Target, an excisionase family DNA binding protein from Micrococcales: MTQDAVEALLADQPDIMTPQEVADLLRVSHHTIARWRRDGRLRAFDMGRTVRIRKEDLRELLQAAYGQPPKGDDET

Starting antibody Fv, with heavy (HC) and light (LC) chains each numbered sequentially: VH: QVQLVESGGGLVQPGGSLRLSCAASGFTFSKYPMSWVRQAPGKGLEWVSAISRGADLIYYADSVKGRFTISRDNSKNTLYLQMNSLRAEDTAVYYCARLNLWTTSSKYKDVWGQGTLVTVSS VL: QSALTQPASVSGSPGQSITISCTGTSSDIGRYDFVSWYQQHPGKAPKLMIYGVSNRPSGVSNRFSGSKSGNTASLTISGLQAGDEADYYCSSPVNTPGIVVFGTGTKVEIK

In silico complex, binder last:
Amino acid sequence: MTQDAVEALLADQPDIMTPQEVADLLRVSHHTIARWRRDGRLRAFDMGRTVRIRKEDLRELLQAAYGQPPKGDDET
Amino acid sequence: QVQLVESGGGLVQPGGSLRLSCAASGFTFSKYPMSWVRQAPGKGLEWVSAISRGADLIYYADSVKGRFTISRDNSKNTLYLQMNSLRAEDTAVYYCARLNLWTTSSKYKDVWGQGTLVTVSS
Amino acid sequence: QSALTQPASVSGSPGQSITISCTGTSSDIGRYDFVSWYQQHPGKAPKLMIYGVSNRPSGVSNRFSGSKSGNTASLTISGLQAGDEADYYCSSPVNTPGIVVFGTGTKVEIK
């Protein structure tokens, strides 16, 4: 059983993705991906003139954005 | 106690604008994604928009995309919905919600406000 | 993104059991095990009754149970009581984190 939405979304994705593949998956513009990379929120690596994104780094960004809330320490 | 309180609803003409606010208390607002959900009179629930913890990943229903802007101010524990180019079909009670639909953990519960009515009419 | 399909109404007698269906697609109910069910009385905000397909929040009667098969989720209310008269909505994530779709709603009537 998948315990959160980020893991459910990423389960069938390849380990290495293009910016366009990420943009399509997340329903955001390619400009948004470039901004996240510039701001240091999404790691990427260059292969000449092409950019690639590791699924693990995408997972980290999505968990920070919409992942499960911290257990028990946030209701006072 | 955990609470969400909406404000800013009212009567507005088609083509007009309105800004809704939602004040959060009793939980660490900045750690939660937030949503707006609306309900037209006599109709069902319709998801409108969601915003991530840091406001860096935002989604809209197609029916409002381009006209509505969700935002948040984590220092003020407040969620906003700016509604522009309003249409009659936007008439609804607007709920602020902390939706925890993406987990099977029994420790996390949805939180809903009481709703604020927006009426778009000539 | 179309709403999840629910019957407009379901009725039953006090003490009986009823089942409300919620039909979606392979992109929502068929993809994710995160179906929720909400009860809404007139003039009130929705109340979460079931999450994660079949889990009850604390304080919700065990008369309420949830399940799914394929693209269809079900809410069963046993031992119907007058307080169960309300509108019921299902919901599911769809596509990406943050996006949710609700069902069309079902009015439960006690006859």
């Amino acid at each position: 059983m998948t315990q959160d939405a980020v893991e459910a979304l990423l389960a069938d994705q390849p380990d290495i993705m293009t910016p366009q593949e990420v943009a399509d998956l997340l329903r955001v513009s390619h400009h948004t991906i470039a901004r996240w990379r510039r701001d240091g929120r999404l790691r990427a690596f260059d292969m000449g003139r092409t950019v690639r994104i590791r699924k693990e780094d995408l997972r980290e960004l999505l968990q920070a954005a919409y992942g499960q809330p911290p257990k028990g320490d946030d209701e006072t | 106690q955990v609470q969400l309180v909406e404000s800013g609803g009212g009567l507005v003409q088609p083509g007009g604008s309105l800004r809704l606010s939602c004040a959060a208390s009793g939980f660490t607002f900045s750690k939660y994604p937030m949503s707006w959900v609306r309900q037209a009179p006599g109709k069902g629930l319709e998801w409108v928009s969601a915003i991530s913890r840091g406001a860096d990943l935002i989604y809209y229903a197609d029916s409002v995309k381009g006209r509505f802007t969700i935002s948040r101010d984590n220092s003020k524990n407040t969620l906003y919905l700016q509604m522009n180019s309003l249409r009659a079909e936007d008439t609804a009670v607007y709920y602020c919600a902390r939706l925890n639909l993406w987990t099977t953990s029994s420790k996390y519960k949805d939180v809903w406000g009481q709703g604020t009515l927006v009426t778009v009419s000539s | 993104q179309s709403a999840l399909t629910q019957p407009a109404s379901v009725s039953g007698s006090p003490g009986q059991s009823i089942t409300i269906s919620c039909t979606g697609t392979s992109s929502d109910i068929g993809r994710y095990d995160f179906v929720s069910w909400y009860q809404q009385h007139p003039g009130k905000a929705p109340k979460l009754m079931i999450y994660g397909v079949s889990n009850r929040p604390s304080g919700v009667s065990n008369r309420f149970s949830g399940s799914k098969s394929g693209n269809t989720a079900s809410l069963t209310i046993s031992g119907l009581q007058a307080g169960d008269e309300a509108d019921y909505y299902c919901s599911s994530p769809v596509n990406t984190p943050g996006i949710v779709v609700f069902g069309t709603g079902t009015k439960v009537e006690i006859k």

Every structure and binding effect below was computed, not measured.

The first candidate combined HC Tyr32 to Phe with HC Asn100 to Asp, and owing to this pair the complex was predicted to weaken. Phe still lay against target Pro69 and Asp74 but lacked the hydroxyl that had hydrogen bonded to Asp74. The new Asp added a charge while only grazing target Gln68. Either change could have been responsible.

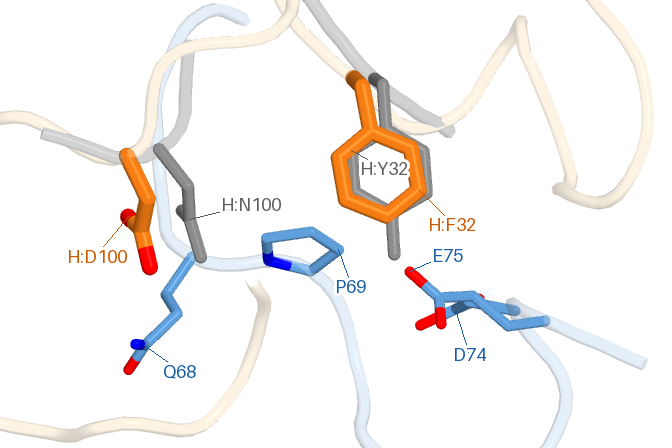
HC Tyr32 to Phe and HC Asn100 to Asp near target Gln68, Pro69 and Asp74, with old side chains gray, new ones orange and target residues blue. Dashes in these pictures mark polar contacts in a single prediction; some don't hold up in repeat predictions, and the text doesn't count them.

HC Arg53 to Ile, in CDR-H2, likely made a far poorer binder than the starting design. Arg had hydrogen bonded to the target backbone at Gln63, Ala64, Ala65 and Gly67, where a helix ends. The variant could not be placed reliably. Exposed carbonyls at a helix end generally welcome a long, positive donor, which Ile cannot supply.

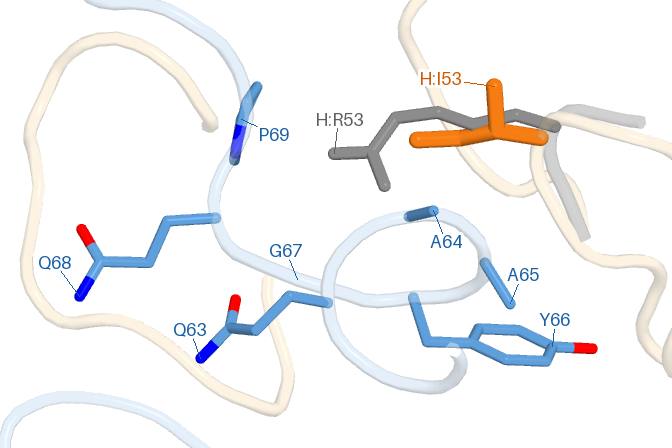
HC Arg53 to Ile, overlaid on the earlier pose beside target Gln63 through Pro69.

Our model suggested that HC Pro33 to Asp severely hindered recognition of the target. This CDR-H1 proline had rested on target Tyr66. No dependable pose emerged with Asp, perhaps because a charge suited that nonpolar contact badly.

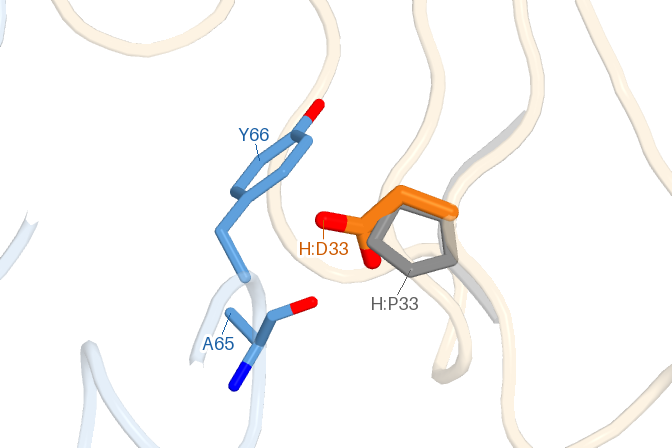
HC Pro33 to Asp, overlaid on the earlier pose beside target Ala65 and Tyr66.

The HC Leu57 to Tyr variant, modelled with the target, was seemingly a much weaker binder. Leu had nestled among target Trp36, Ala65 and Tyr66. The variant's placement was uncertain, so it is only an inference that the larger ring did not fit.

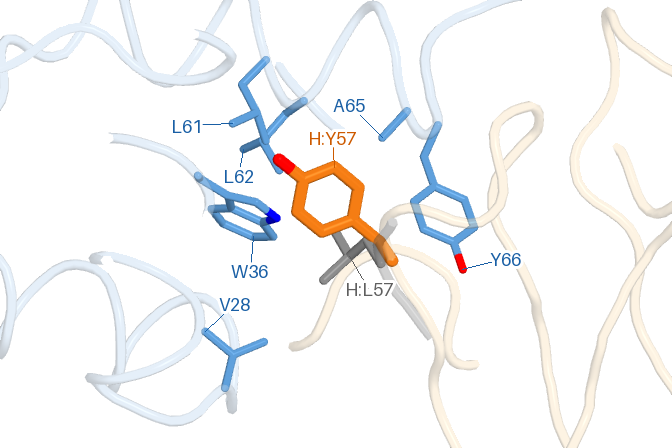
HC Leu57 to Tyr, overlaid on the earlier pose near target Trp36, Ala65 and Tyr66.

Owing to LC Gly98 to Thr, in CDR-L3, the modelled complex weakened. Gly had hardly reached target Tyr66, whereas Thr packed against it and formed a hydrogen bond. However, HC Ile51 and HC Tyr59 lost contacts with that same tyrosine, and HC Leu57 lost target Ala65. The added side chain may have crowded its neighbours.

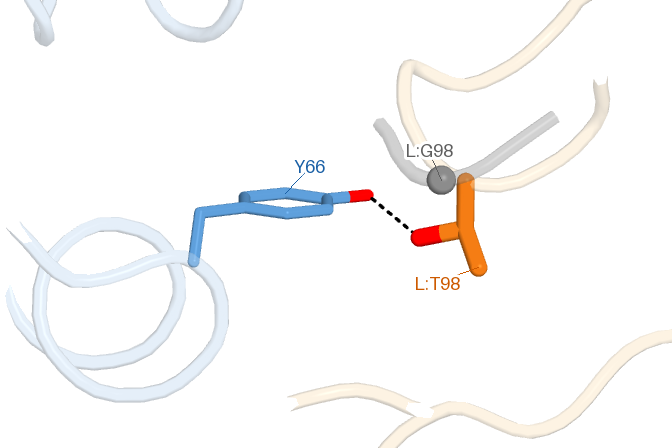
LC Gly98 to Thr beside target Tyr66.

HC Ile51 to Asp likely gave a poorer binder than the current lead, still the starting design. The backbone hydrogen bond from this position to target Tyr66 disappeared. Since the contact used the main chain, the Ile side chain probably helped indirectly, by holding CDR-H2 in shape.

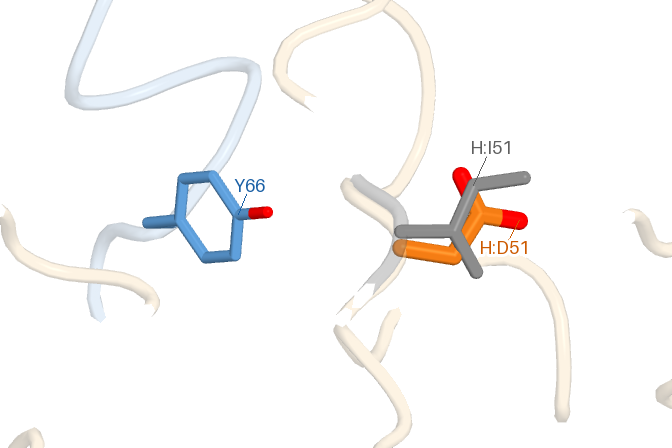
HC Ile51 to Asp near target Tyr66.

Our model suggested that HC Ser52 to Thr with LC Asn95 to Gly enhanced recognition, and this candidate became the current lead. Thr kept the packing against target Ala65 and Tyr66 but lost a backbone hydrogen bond, while Gly gave up Asn's hydrogen bond to target Arg27. Those local losses do not explain the gain. Elsewhere, amid other shifts, HC Lys31 formed a salt bridge with target Asp74, and HC Trp102 a backbone hydrogen bond with target Ala5. Neither mutation could be credited alone.

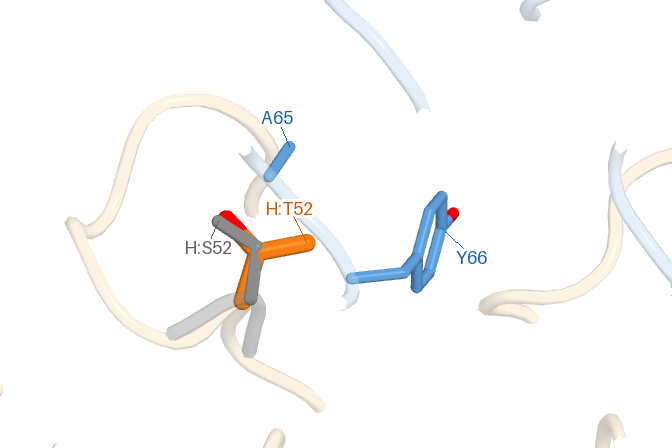
HC Ser52 to Thr beside target Ala65 and Tyr66.

Modelled in the complex, the HC Tyr32 to Asn variant seemed a weaker binder. Tyr had hydrogen bonded to target Asp74, while Asn merely brushed target Pro70. Polarity alone was apparently no substitute for tyrosine's reach and shape.

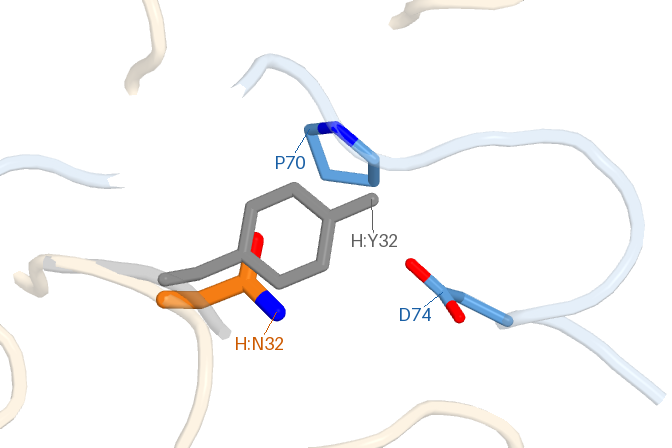
HC Tyr32 to Asn near target Pro70 and Asp74.

With LC Pro93 to Leu, the complex was predicted to strengthen, and the mutation was kept. Pro had made no lasting target contact, and Leu only skimmed target Ala5. The gains appeared in CDR-H3: HC Leu101 settled against target Tyr66, HC Trp102 hydrogen bonded to that residue's backbone, and HC Ser105 met target Thr2. This CDR-L3 change may therefore have worked by repositioning the neighbouring loop.

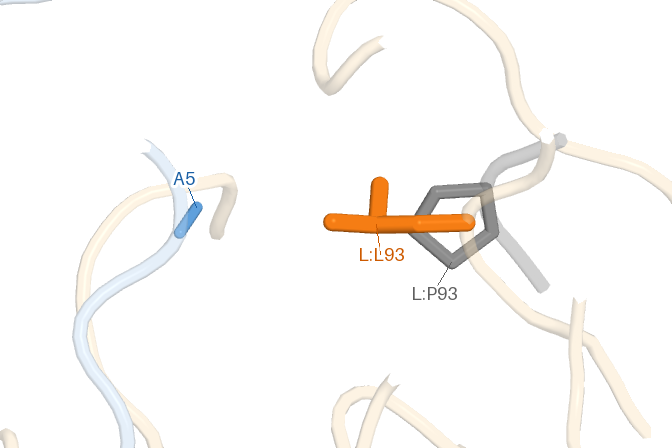
LC Pro93 to Leu near target Ala5.

HC Arg53 to Tyr plus HC Tyr59 to Arg likely produced a far poorer binder than the current lead. The new residues retained hydrogen bonds to the backbones of target Ala64 and Leu26, respectively. But the bond to target Ala65 went, as did packing against target Gly67 and Leu26, and both HC Pro33 and HC Leu101 came away from target Tyr66. The surviving bonds seemingly could not offset a looser fit.

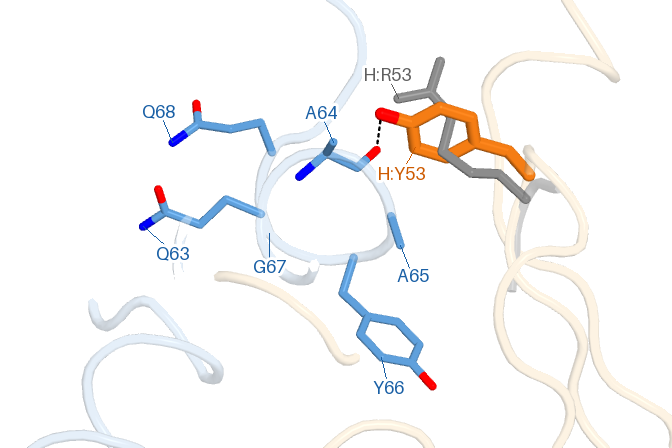
HC Arg53 to Tyr beside target Gln63 through Gln68.

Our model suggested that HC Tyr32 to Phe together with HC Arg53 to Phe hindered recognition. HC Phe32 stayed on target Pro70 but lost the bond to Asp74, whose salt bridge with HC Lys31 also vanished. HC Phe53 lay along target Ala64 through Gly67 without Arg's hydrogen bonds. Nonpolar contact apparently did not repay the combined polar losses.

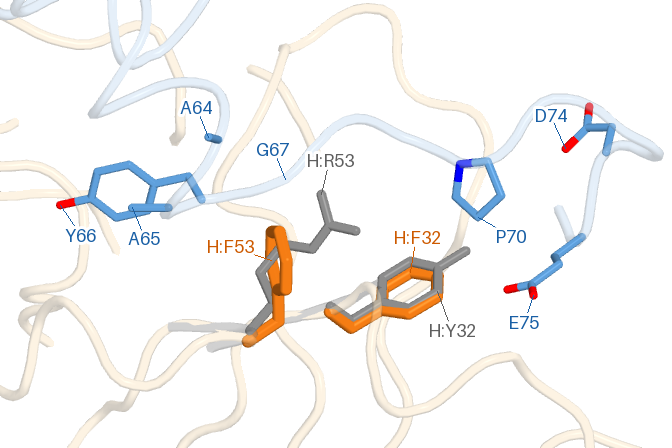
HC Arg53 to Phe and HC Tyr32 to Phe near target Ala64 through Gly67, Pro70 and Asp74.

The LC Arg31 to Ile variant, modelled with the target, seemed no different as a binder and was not kept. Arg's hydrogen bond to the backbone of target Leu9 gave way to a faint contact with target Gln3, suggesting that this CDR-L1 bond contributed little.

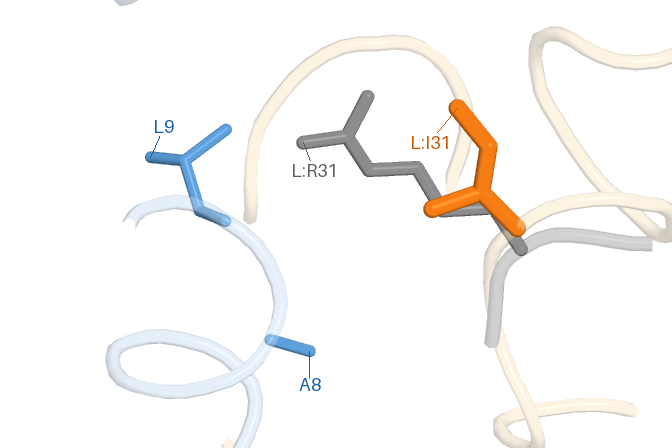
LC Arg31 to Ile near target Ala8 and Leu9.

Owing to HC Tyr59 to Arg and LC Arg31 to Leu, the computed complex weakened sharply. HC Arg59 bonded to the backbone of target Leu26 and Arg27 but lost the ring's packing against Leu26, and LC Leu31 found no stable partner. CDR-H3 contacts with target Tyr66 also dropped out. Since LC position 31 had tolerated Ile, the HC mutation was the likelier cause, though it was never tested alone.

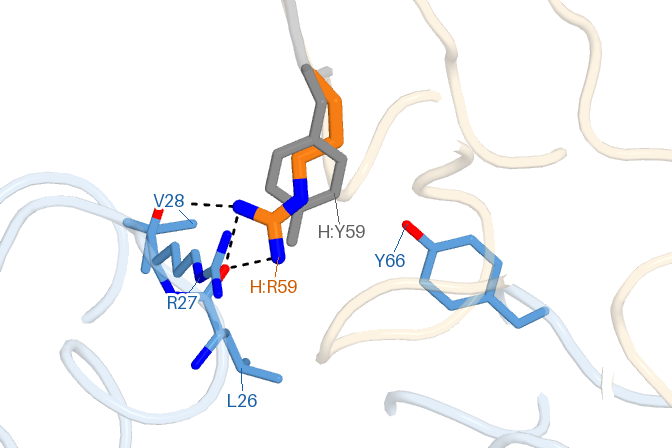
HC Tyr59 to Arg near target Leu26, Arg27, Val28 and Tyr66.

LC Asp33 to Ser likely left the binder on par with the current lead, which stayed unchanged. Asp had leaned on target Gln3 and made a backbone hydrogen bond there, while Ser scarcely reached it. HC Leu101 and HC Trp102 also lost contacts with target Tyr66, so the contacts do not explain the neutral result.

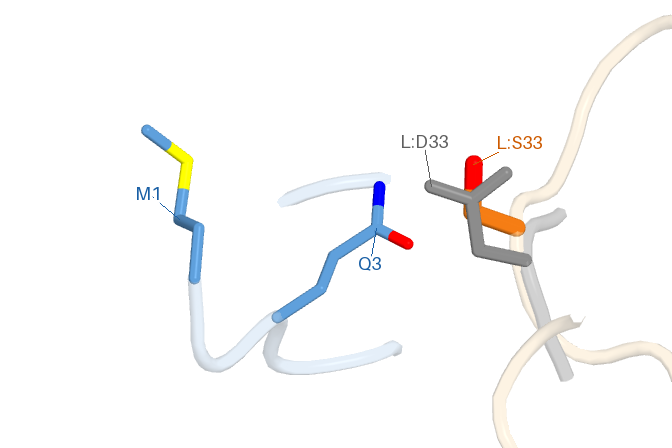
LC Asp33 to Ser near target Met1 and Gln3.

Our model suggested that LC Thr96 to Ile enhanced recognition, and it was carried forward. Thr had sat loosely near target Leu9, Leu25, Leu26, Arg27 and Tyr66, whereas Ile packed against Leu26 and Arg27. A larger, nonpolar side chain plausibly suited this leucine-rich patch. Meanwhile, LC Arg31 traded its bond to target Leu9 for a salt bridge with target Asp12.

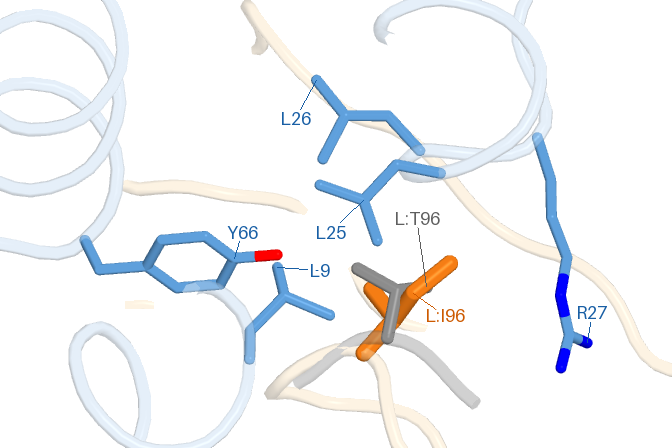
LC Thr96 to Ile among target Leu9, Leu25, Leu26, Arg27 and Tyr66.

The candidate carrying HC Tyr32 to Lys and LC Gly95 to Tyr was, as modelled, seemingly a weaker binder. Both old residues had only marginal contacts by then. Lys gained a salt bridge with target Glu75 and the new Tyr rested on target Arg27, while HC Val2 lost its contact with Glu75. These changes offer no clear reason for the decline.

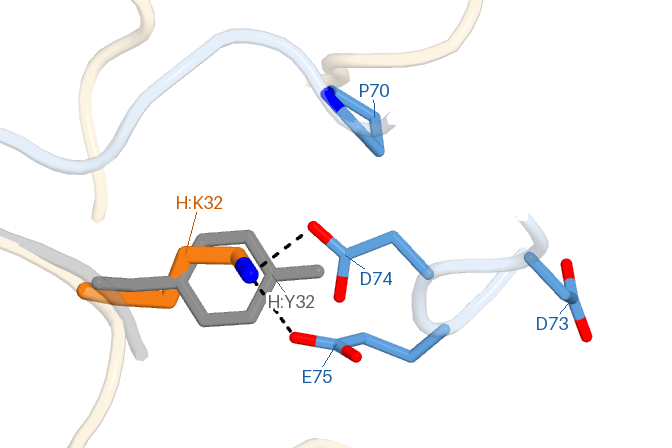
HC Tyr32 to Lys near target Pro70, Asp73, Asp74 and Glu75.

The best design carried HC Ser52 to Thr, LC Pro93 to Leu, LC Asn95 to Gly and LC Thr96 to Ile. It had a confidently modelled interface and was predicted to bind far better than the start.

Its sequence: VH: QVQLVESGGGLVQPGGSLRLSCAASGFTFSKYPMSWVRQAPGKGLEWVSAITRGADLIYYADSVKGRFTISRDNSKNTLYLQMNSLRAEDTAVYYCARLNLWTTSSKYKDVWGQGTLVTVSS VL: QSALTQPASVSGSPGQSITISCTGTSSDIGRYDFVSWYQQHPGKAPKLMIYGVSNRPSGVSNRFSGSKSGNTASLTISGLQAGDEADYYCSSLVGIPGIVVFGTGTKVEIK

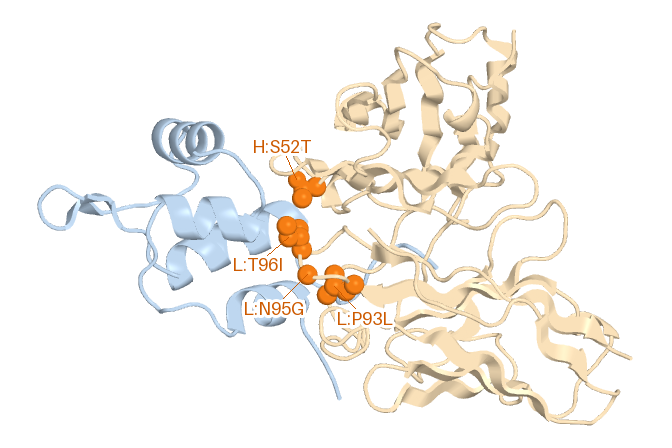
The whole final complex, with the target pale blue, the binder pale orange and side chains that differ from the start as orange spheres.

Overall, the predictions favored a snug, largely nonpolar surround for target Tyr66, built from HC Pro33, Thr52, Leu57 and Leu101 and LC Pro97. They preferred Arg at HC 53 against the target backbone around Ala65, and hydrophobic packing on target Leu26 from HC Tyr59 and LC Ile96. Leu at LC 93 appeared to support CDR-H3, where HC Trp102 lay along target Gly67 through Pro70. Salt bridges from HC Asp56 to target Arg41 and HC Arg98 to target Glu75 were present at both start and finish, but went untested.

The predictions argued against Asp at HC 33 or 51, extra bulk at HC 57 or LC 98, and replacing HC Tyr32 or Arg53. Arg at HC 59 was also suspect, while LC 31 and 33 each tolerated a substitution. New polar contacts did not reliably improve predicted binding, so each is best judged alongside the packing it might displace.